User: The target is a MarR family transcriptional regulator from Halobacteriales, possibly just one domain: MSANSKRSDWDSVESLDWMLSVDDRLLTYFGKHGPGLCPEAAGMLGLHVSFAEKRCETLCDHGFLRKCNTRYHLTDIGQQYLDTDE

The starting binder is a nanobody, numbered sequentially along its chain: QVQLVESGGGLVQAGGSLRLSCAASGSISRVLAMGWYRQAPGKQRELVAAIDINGIKKYADSVKGRFTISRDNAKNTVYLQMNSLKPGDTAVYYCNLKKISSSGRVNYWGQGTQVTVSS

Here is the predicted structure of the unmutated complex.
């Protein structure tokens, strides 16, 4: 038995088992560059466009991004996630 | 580095109430969730309650209806209101903070605060 079983239980309870490290990279991108198209973010981050699109939609489903027209915007929650310590 | 400062533990009679507080400071960007775990002697640490960045709350079955987690974002503080306490709630309660770092998901733990419920 490994740390994976305990991590799985923790992630399930926290509803956080969905988040990938690439999601942090996408949120950081939109925080730095403002609202934008997912293919632009994918190009800058070296990601396949179809994969990046799925992650951006997942981030919308969890309330970190919203899609307006064809551009992704940080929500208040997305901005709160990124806010730096002062 | 994240510091978690817990308070509010103590000795209480069965049926009584306590309110735990946990204030987070330090590198507190990218925080996904905060919560409370407890550990009684000879037992594994177990989740009591957690609240994520979206305000979604989770509770262990054994505390549902008696315990309430809440958060003050301006103070980076979470609270655990514990009502109708039972001797089985006796444990060390640990604050937990989950965030994203360059190495993935990381957890920070407080030092723990003792809650003792006498019959």

Where do they meet?

Expert: The nanobody's CDR1 and CDR2 loops sit against a largely helical patch around target Asp24, Ile77 and Tyr81, while CDR3 reaches the stretch from target Trp10 to Met19. Every structure and binding verdict here comes from computation, not experiment. Edits are always on the binder, and each step is compared with the baseline, the best design so far.

User: Start with Ile100→Thr + Arg105→Pro in CDR3. Ile100 rests on target Met19, Asp24 and Tyr81, and Arg105 hydrogen-bonds to the backbone of Leu16, Asp17 and Met19. Is the predicted binder better, worse or equivalent?

Expert: Equivalent, so the baseline stays. The pose shifts and proline loses the backbone bonds, but Thr100 hydrogen-bonds to target Tyr81 and binder Leu47 meets target Trp10, which may compensate.

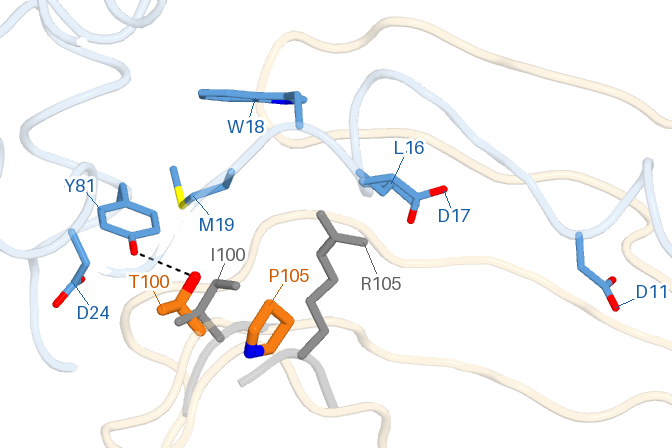
Ile100→Thr + Arg105→Pro near target Asp17, Met19 and Tyr81, with old side chains gray, new ones orange and target residues blue. Here and below, any dashes link polar atoms that lie close in one sampled model; the description keeps to bonds found in a majority of the models.

User: Neither residue in Ser102→Glu + Val106→Met has a steady target contact. How would you characterise the predicted outcome?

Expert: Improved binding, and both edits enter the baseline. Glu102 still has no steady partner, but Met106 reaches target Asn4, and binder Tyr37 gains a hydrogen bond to target Ser12. Methionine's length may help, though its share cannot be separated.

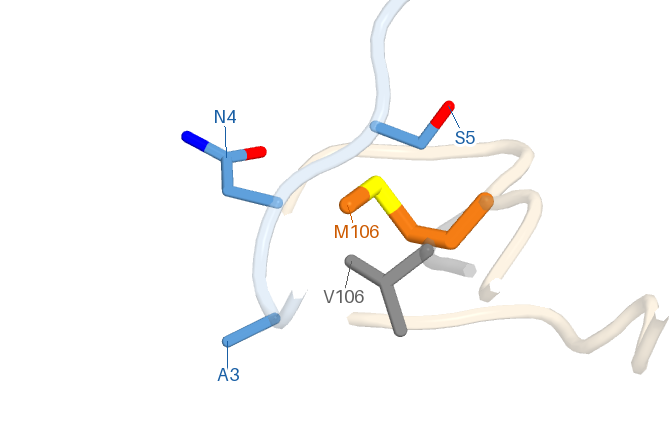
Val106→Met beside target Ala3, Asn4 and Ser5.

User: Ile53 nestles among target Phe64, Ile77, Gln80 and Tyr81, while Asn107 grazes Ser5, Asp9 and Trp10. Does Ile53→Phe + Asn107→Ser make the modelled binder less effective?

Expert: Yes, far less. No reliable pose emerges. A rigid aromatic ring may not fit the mostly hydrophobic niche that isoleucine occupies.

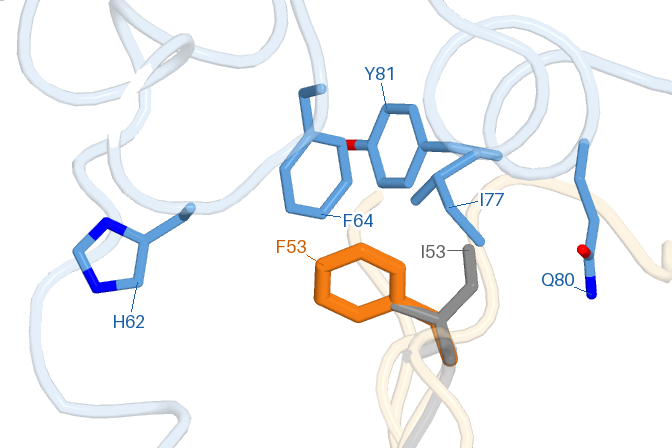
Ile53→Phe laid onto the earlier pose, near target Phe64, Ile77 and Tyr81.

User: Take Ser29→His + Val31→Glu in CDR1. Ser29 lies against target Thr84, and Val31 brushes Tyr81. Better, worse or equivalent?

Expert: Predicted to be far worse, with no dependable placement. Histidine adds bulk and glutamate brings negative charge toward an acidic stretch of the target, so either could be responsible.

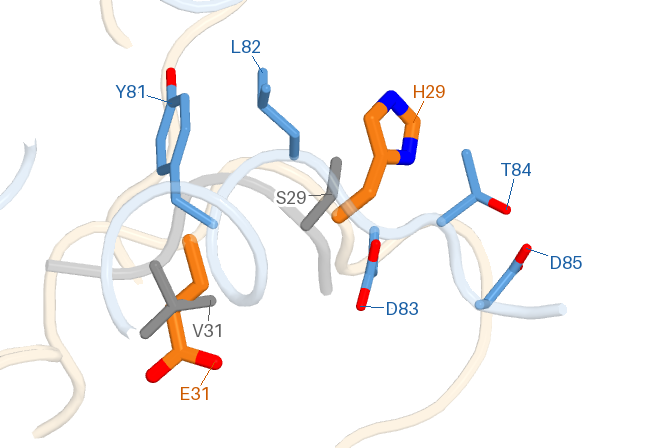
Ser29→His + Val31→Glu near target Tyr81, Thr84 and Asp85.

User: Next is Gly26→Arg + Arg30→Lys. Gly26 skims target Asp85. Arg30 forms a salt bridge with Asp24, hydrogen-bonds to Thr28, and lies on Tyr81, bonding with it backbone to backbone. What happens to binding?

Expert: It is predicted to be severely impaired, and the pose becomes uncertain. Lysine keeps the charge but lacks arginine's flat, branched tip, which can bond in several directions. Losing glycine's flexibility could also matter.

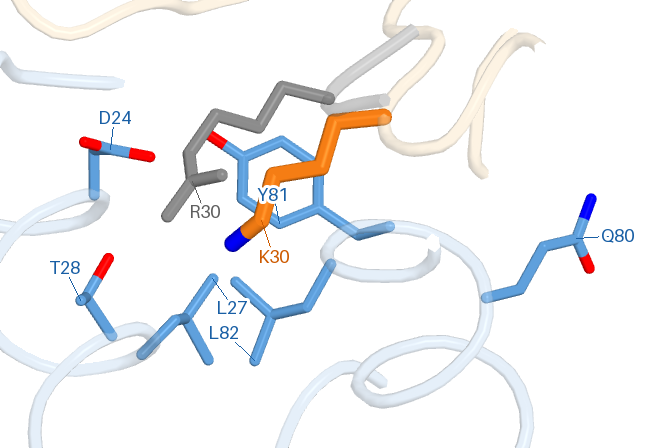
Arg30→Lys laid onto the earlier pose, near target Asp24, Thr28 and Tyr81.

User: Gly26 lightly touches target Asp85, and Ile28 leans on it. Is Gly26→Ala + Ile28→Leu expected to reduce effectiveness?

Expert: Yes, greatly. Neither new residue holds a contact, and binder Asn54 loses its bond to the backbone of target His62. The contacts hardly explain so large a drop; perhaps CDR1 changes shape.

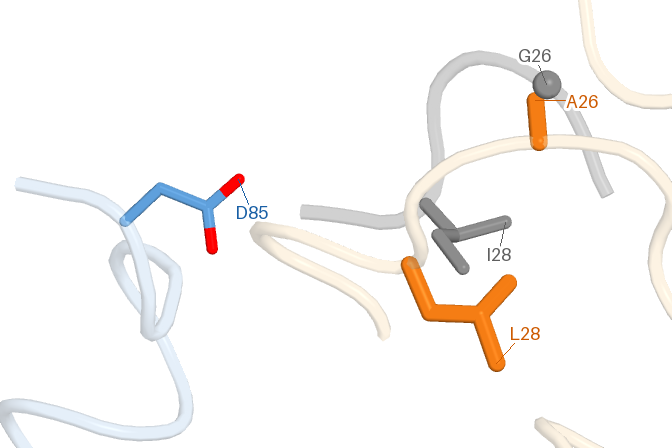
Gly26→Ala + Ile28→Leu beside target Asp85.

User: Evaluate Asn54→Arg + Ile100→Met. Asn54 bonds to the backbone of target His62, and Ile100 touches Trp10, Met19, Asp24 and Tyr81.

Expert: A better binder in the prediction, so both edits carry forward. Arg54 hydrogen-bonds to target Ser15 and lies along Ile77, while Met100 settles against Ser21 and Tyr81. Arginine offers both a nonpolar stem and a polar tip, and flexible methionine may follow the surface better, but neither is tested alone.

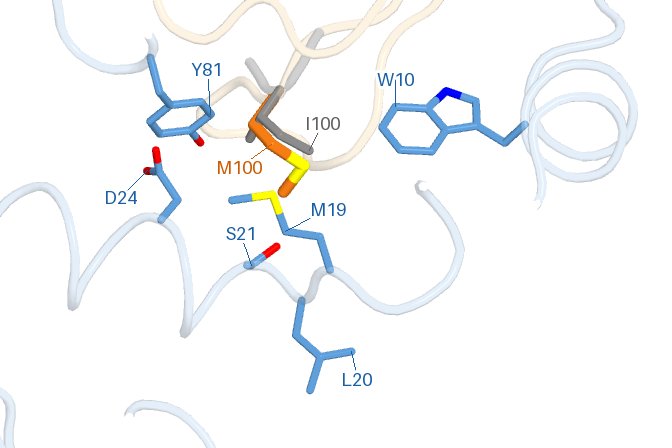
Ile100→Met near target Met19, Ser21 and Tyr81.

User: Arg30 engages target Asp24, Thr28 and Tyr81, and Ile53 sits by Phe64 and Ile77. Characterise binding after Arg30→Asn + Ile53→Phe.

Expert: Heavily impaired in the model, which finds no convincing pose. Asparagine is short and neutral, so it cannot replace the salt bridge, and phenylalanine may again crowd its niche.

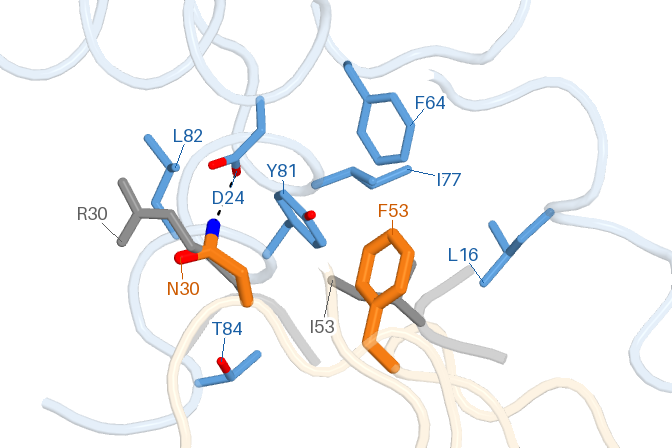
Arg30→Asn + Ile53→Phe near target Asp24, Phe64 and Tyr81.

User: Does Arg30→Pro + Arg54→Gln leave a less effective binder? Arg30 bonds with target Asp24, Thr28 and Tyr81, and Arg54 contacts Ser15 and Ile77.

Expert: Yes, predicted binding is much weaker and the placement unreliable. Proline has neither a charge nor a backbone NH to donate. Both edits also remove positive charge facing an acidic target, which probably hurts.

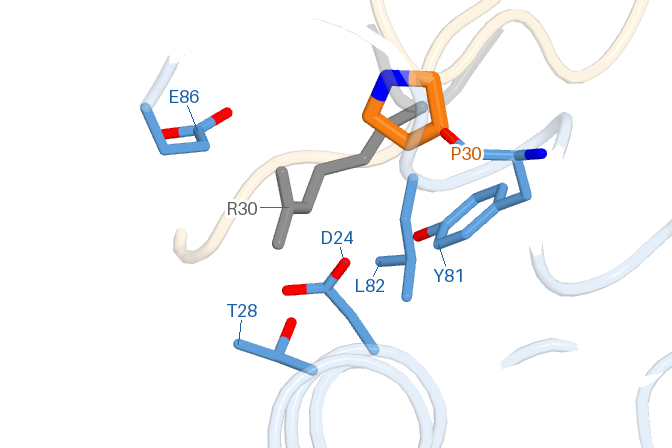
Arg30→Pro laid onto the earlier pose, near target Asp24, Thr28 and Tyr81.

User: Consider Ile53→Thr + Asn107→Ser. Ile53 fits against target Phe64, Ile77, Gln80 and Tyr81, and Asn107 just reaches Asp9 and Trp10. Better, worse or equivalent?

Expert: Far worse, as computed. The binder shifts, Thr53 only grazes Phe64 and Ile77, and Ser107 has no steady contact. Binder Asp52 and Arg54 lose their bonds to target Ser15. Threonine is probably too small and polar here, although Asn107→Ser has now accompanied both this drop and an earlier one.

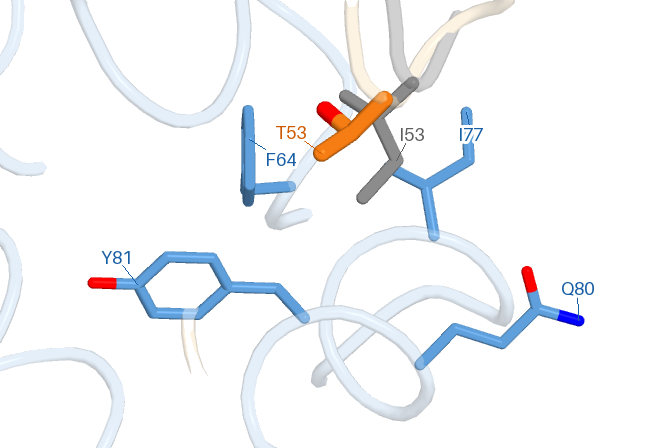
Ile53→Thr near target Phe64, Ile77, Gln80 and Tyr81.

User: What is the outcome of Arg30→Ile + Lys98→Leu? Arg30 pairs with target Asp24, while Lys98 bonds to the Asp9 backbone and rests on Trp10 and Val13.

Expert: Sharply impaired predicted binding, without a trustworthy pose. Hydrocarbon side chains can form neither salt bridges nor hydrogen bonds, a likely cost at both positions.

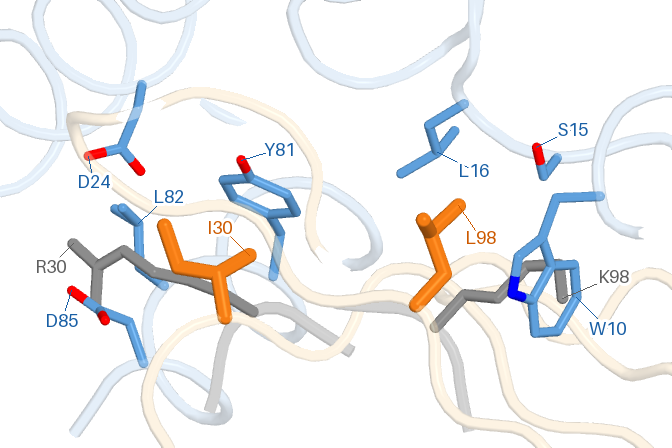
Arg30→Ile + Lys98→Leu near target Trp10, Asp24 and Tyr81.

User: Leu32 touches target Trp10, Leu16, Met19, Phe64 and Tyr81, and Arg54 meets Ser15 and Ile77. Does Leu32→Tyr + Arg54→Leu weaken the modelled binder?

Expert: Yes, by a wide margin. In a shifted pose, Tyr32 keeps only Leu16, Leu54 keeps Ile77 without the hydrogen bond, and binder Met100 leaves target Ser21 and Tyr81. Tyrosine may be too bulky for this hydrophobic cluster.

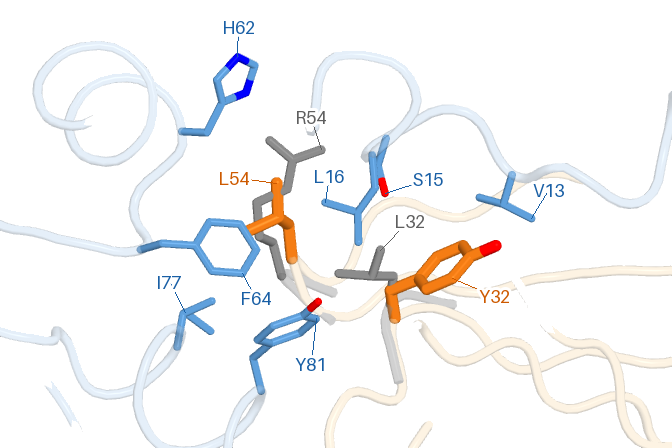
Leu32→Tyr + Arg54→Leu near target Leu16, Ile77 and Tyr81.

User: Evaluate Ser29→Ala + Arg105→Ile. Ser29 contacts target Thr84, while Arg105 lies on Trp10 and Asp17 and bonds to the backbone of Asp17 and Met19.

Expert: Predicted to be equivalent, leaving the baseline unchanged. Ala29 keeps Thr84, suggesting the hydroxyl is dispensable. The pose moves and the bonds to target Ser15 go, but Ile105 finds Leu16, perhaps trading polar contacts for nonpolar ones.

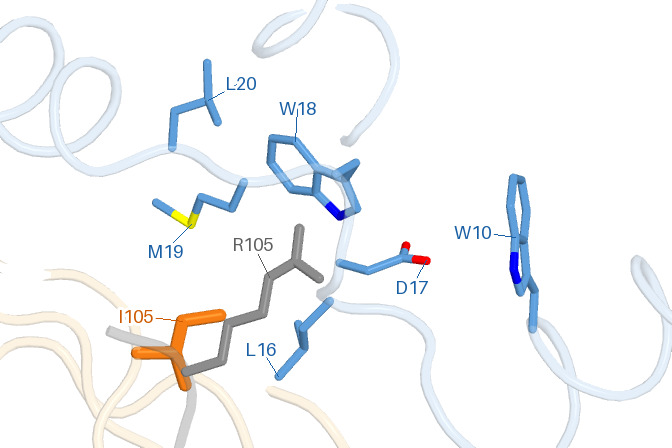
Arg105→Ile near target Leu16, Asp17 and Met19.

User: Now Ile53→Gly + Arg105→Asn. Ile53 occupies the niche by target Phe64 and Ile77, and Arg105 holds the backbone of Asp17 and Met19. How does binding fare?

Expert: It is expected to be greatly impaired. Asn105 still bonds to Met19 in a shifted pose, but Gly53 scarcely reaches Ile77. A new salt bridge from binder Lys98 to target Asp17 does not make up the loss. Since position 105 has tolerated other residues, the emptied niche is the likelier cause.

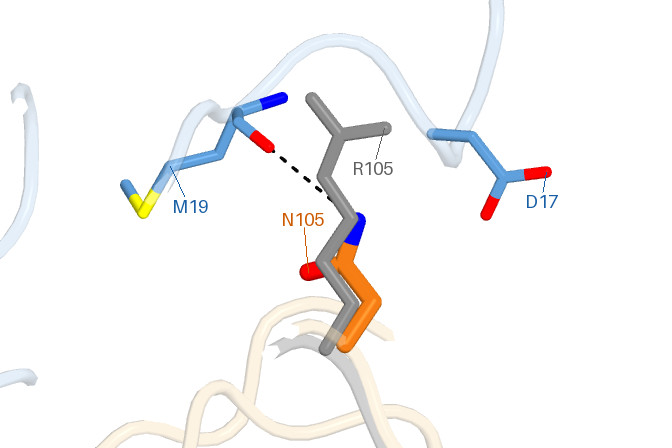
Arg105→Asn near target Asp17 and Met19, with the old binder laid onto the new pose.

User: Lys58 bonds to the backbone of target Ser12, and Arg105 to that of Asp17 and Met19. Does Lys58→Thr + Arg105→Val render the binder less effective?

Expert: No, it is predicted to be about equally effective, and the baseline stands. Thr58 merely brushes Ser12 and Val105 has no steady partner, so the lost bonds seem to contribute little overall.

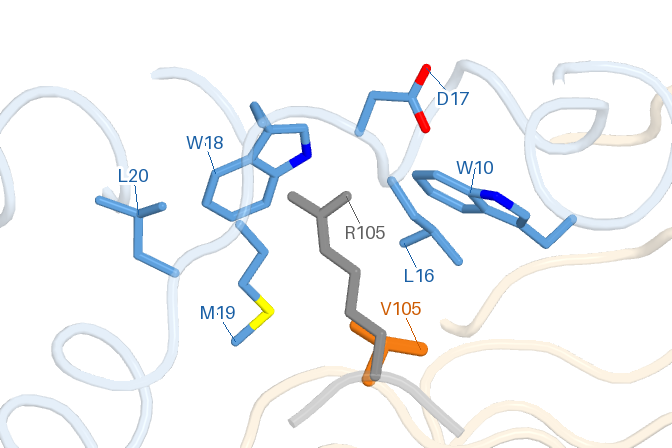
Arg105→Val near target Trp10, Asp17 and Met19.

User: Try Leu32→Ser + Lys99→Asp. Leu32 sits among target Trp10, Leu16, Met19, Phe64 and Tyr81, and Lys99 grazes Trp10. Better, worse or equivalent?

Expert: Much worse in the prediction, with no credible pose. Small, polar serine probably leaves the hydrophobic cluster unfilled, and the charge reversal may add repulsion.

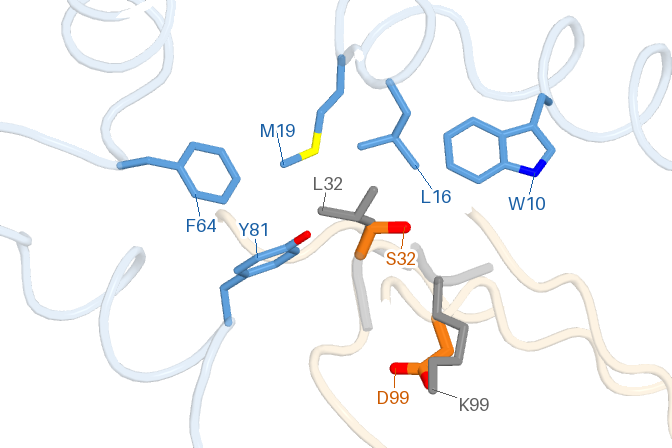
Leu32→Ser + Lys99→Asp laid onto the earlier pose, near target Trp10, Leu16 and Tyr81.

User: Ser29 rests on target Thr84, and Arg30 ties into Asp24, Thr28 and Tyr81. Characterise the outcome of Ser29→Gly + Arg30→Tyr.

Expert: Computed binding is strongly impaired, and the placement is again uncertain. Tyrosine can hydrogen-bond but has no positive charge for Asp24, while glycine may loosen the loop.

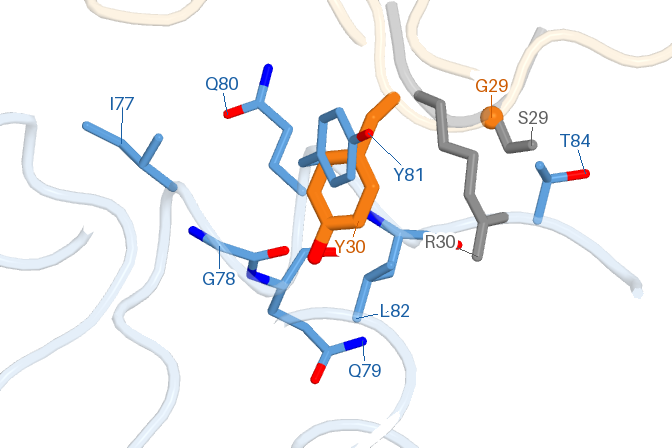
Ser29→Gly + Arg30→Tyr laid onto the earlier pose, near target Tyr81 and Thr84.

User: Ser101 has no steady contact, while Arg105 touches target Trp10 and bonds to the backbone of Asp17 and Met19. Does Ser101→Ile + Arg105→Gln make the binder less effective?

Expert: No, it is predicted to be more effective, and it becomes the baseline. Gln105 bonds to the backbone of Leu16 and Met19, a role well suited to an amide, while Ile101 only skims Ser21. The pose shifts, giving up the bonds to target Ser15. Binder Arg54 now bonds to the Glu14 backbone, Ile56 meets Val13, and Lys98 forms a salt bridge with Asp17. The gain may come from this rearrangement as a whole.

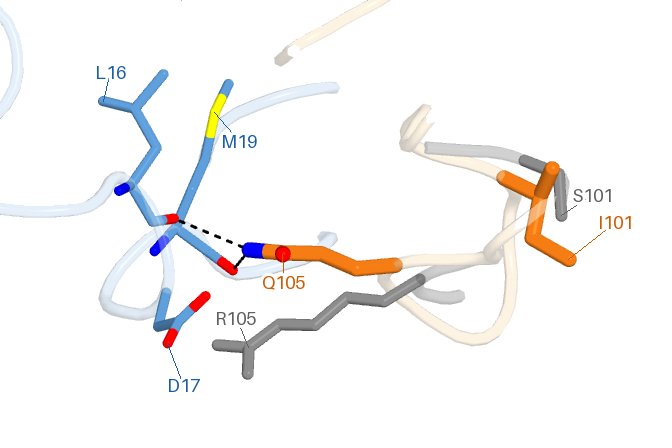
Ser101→Ile + Arg105→Gln near target Leu16, Asp17 and Met19, with the old binder laid onto the new pose.

User: Which design is best overall?

Expert: That last one, carrying Asn54→Arg + Ile100→Met + Ser101→Ile + Ser102→Glu + Arg105→Gln + Val106→Met. It is predicted to bind far better than the start, with a confidently modelled interface.

Its sequence is: QVQLVESGGGLVQAGGSLRLSCAASGSISRVLAMGWYRQAPGKQRELVAAIDIRGIKKYADSVKGRFTISRDNAKNTVYLQMNSLKPGDTAVYYCNLKKMIESGQMNYWGQGTQVTVSS

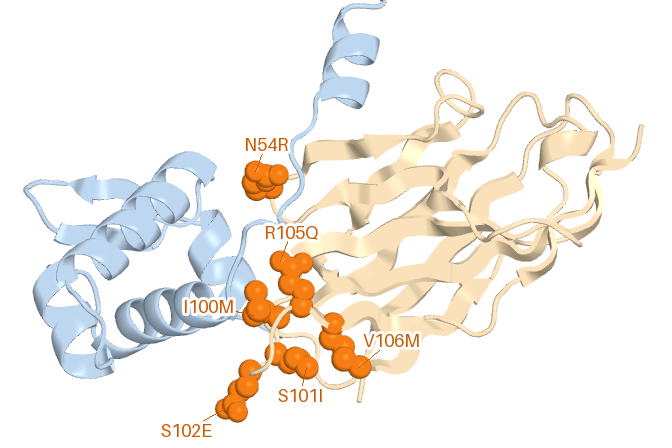
The whole final complex, with the target pale blue, the binder pale orange and side chains that differ from the start as orange spheres.

User: What does this target want from a binder?

Expert: The predictions favor arginine at binder position 30, engaging target Asp24, Thr28 and Tyr81. They also favor medium-sized aliphatic side chains at 32 and 53: leucine against target Leu16, Met19 and Tyr81, and isoleucine against Phe64, Ile77, Gln80 and Tyr81. Every design altering one of these positions falls far behind, although edits always come in pairs, so individual roles remain inferences.

Around that core, the favored design has Arg54 reaching the target's Glu14 backbone, Lys98 pairing with Asp17, and flexible Met100 lying across Met19, Leu20, Asp24 and Tyr81. Position 105 is permissive, with glutamine supplying backbone hydrogen bonds in the best design, and position 29 accepts serine or alanine.

The predictions argue against replacing Arg30, even with lysine, and against aromatic or much smaller residues at 32 and 53. More tentatively, they discourage disturbing Gly26 and Ile28 or adding negative charge at 31 and 99.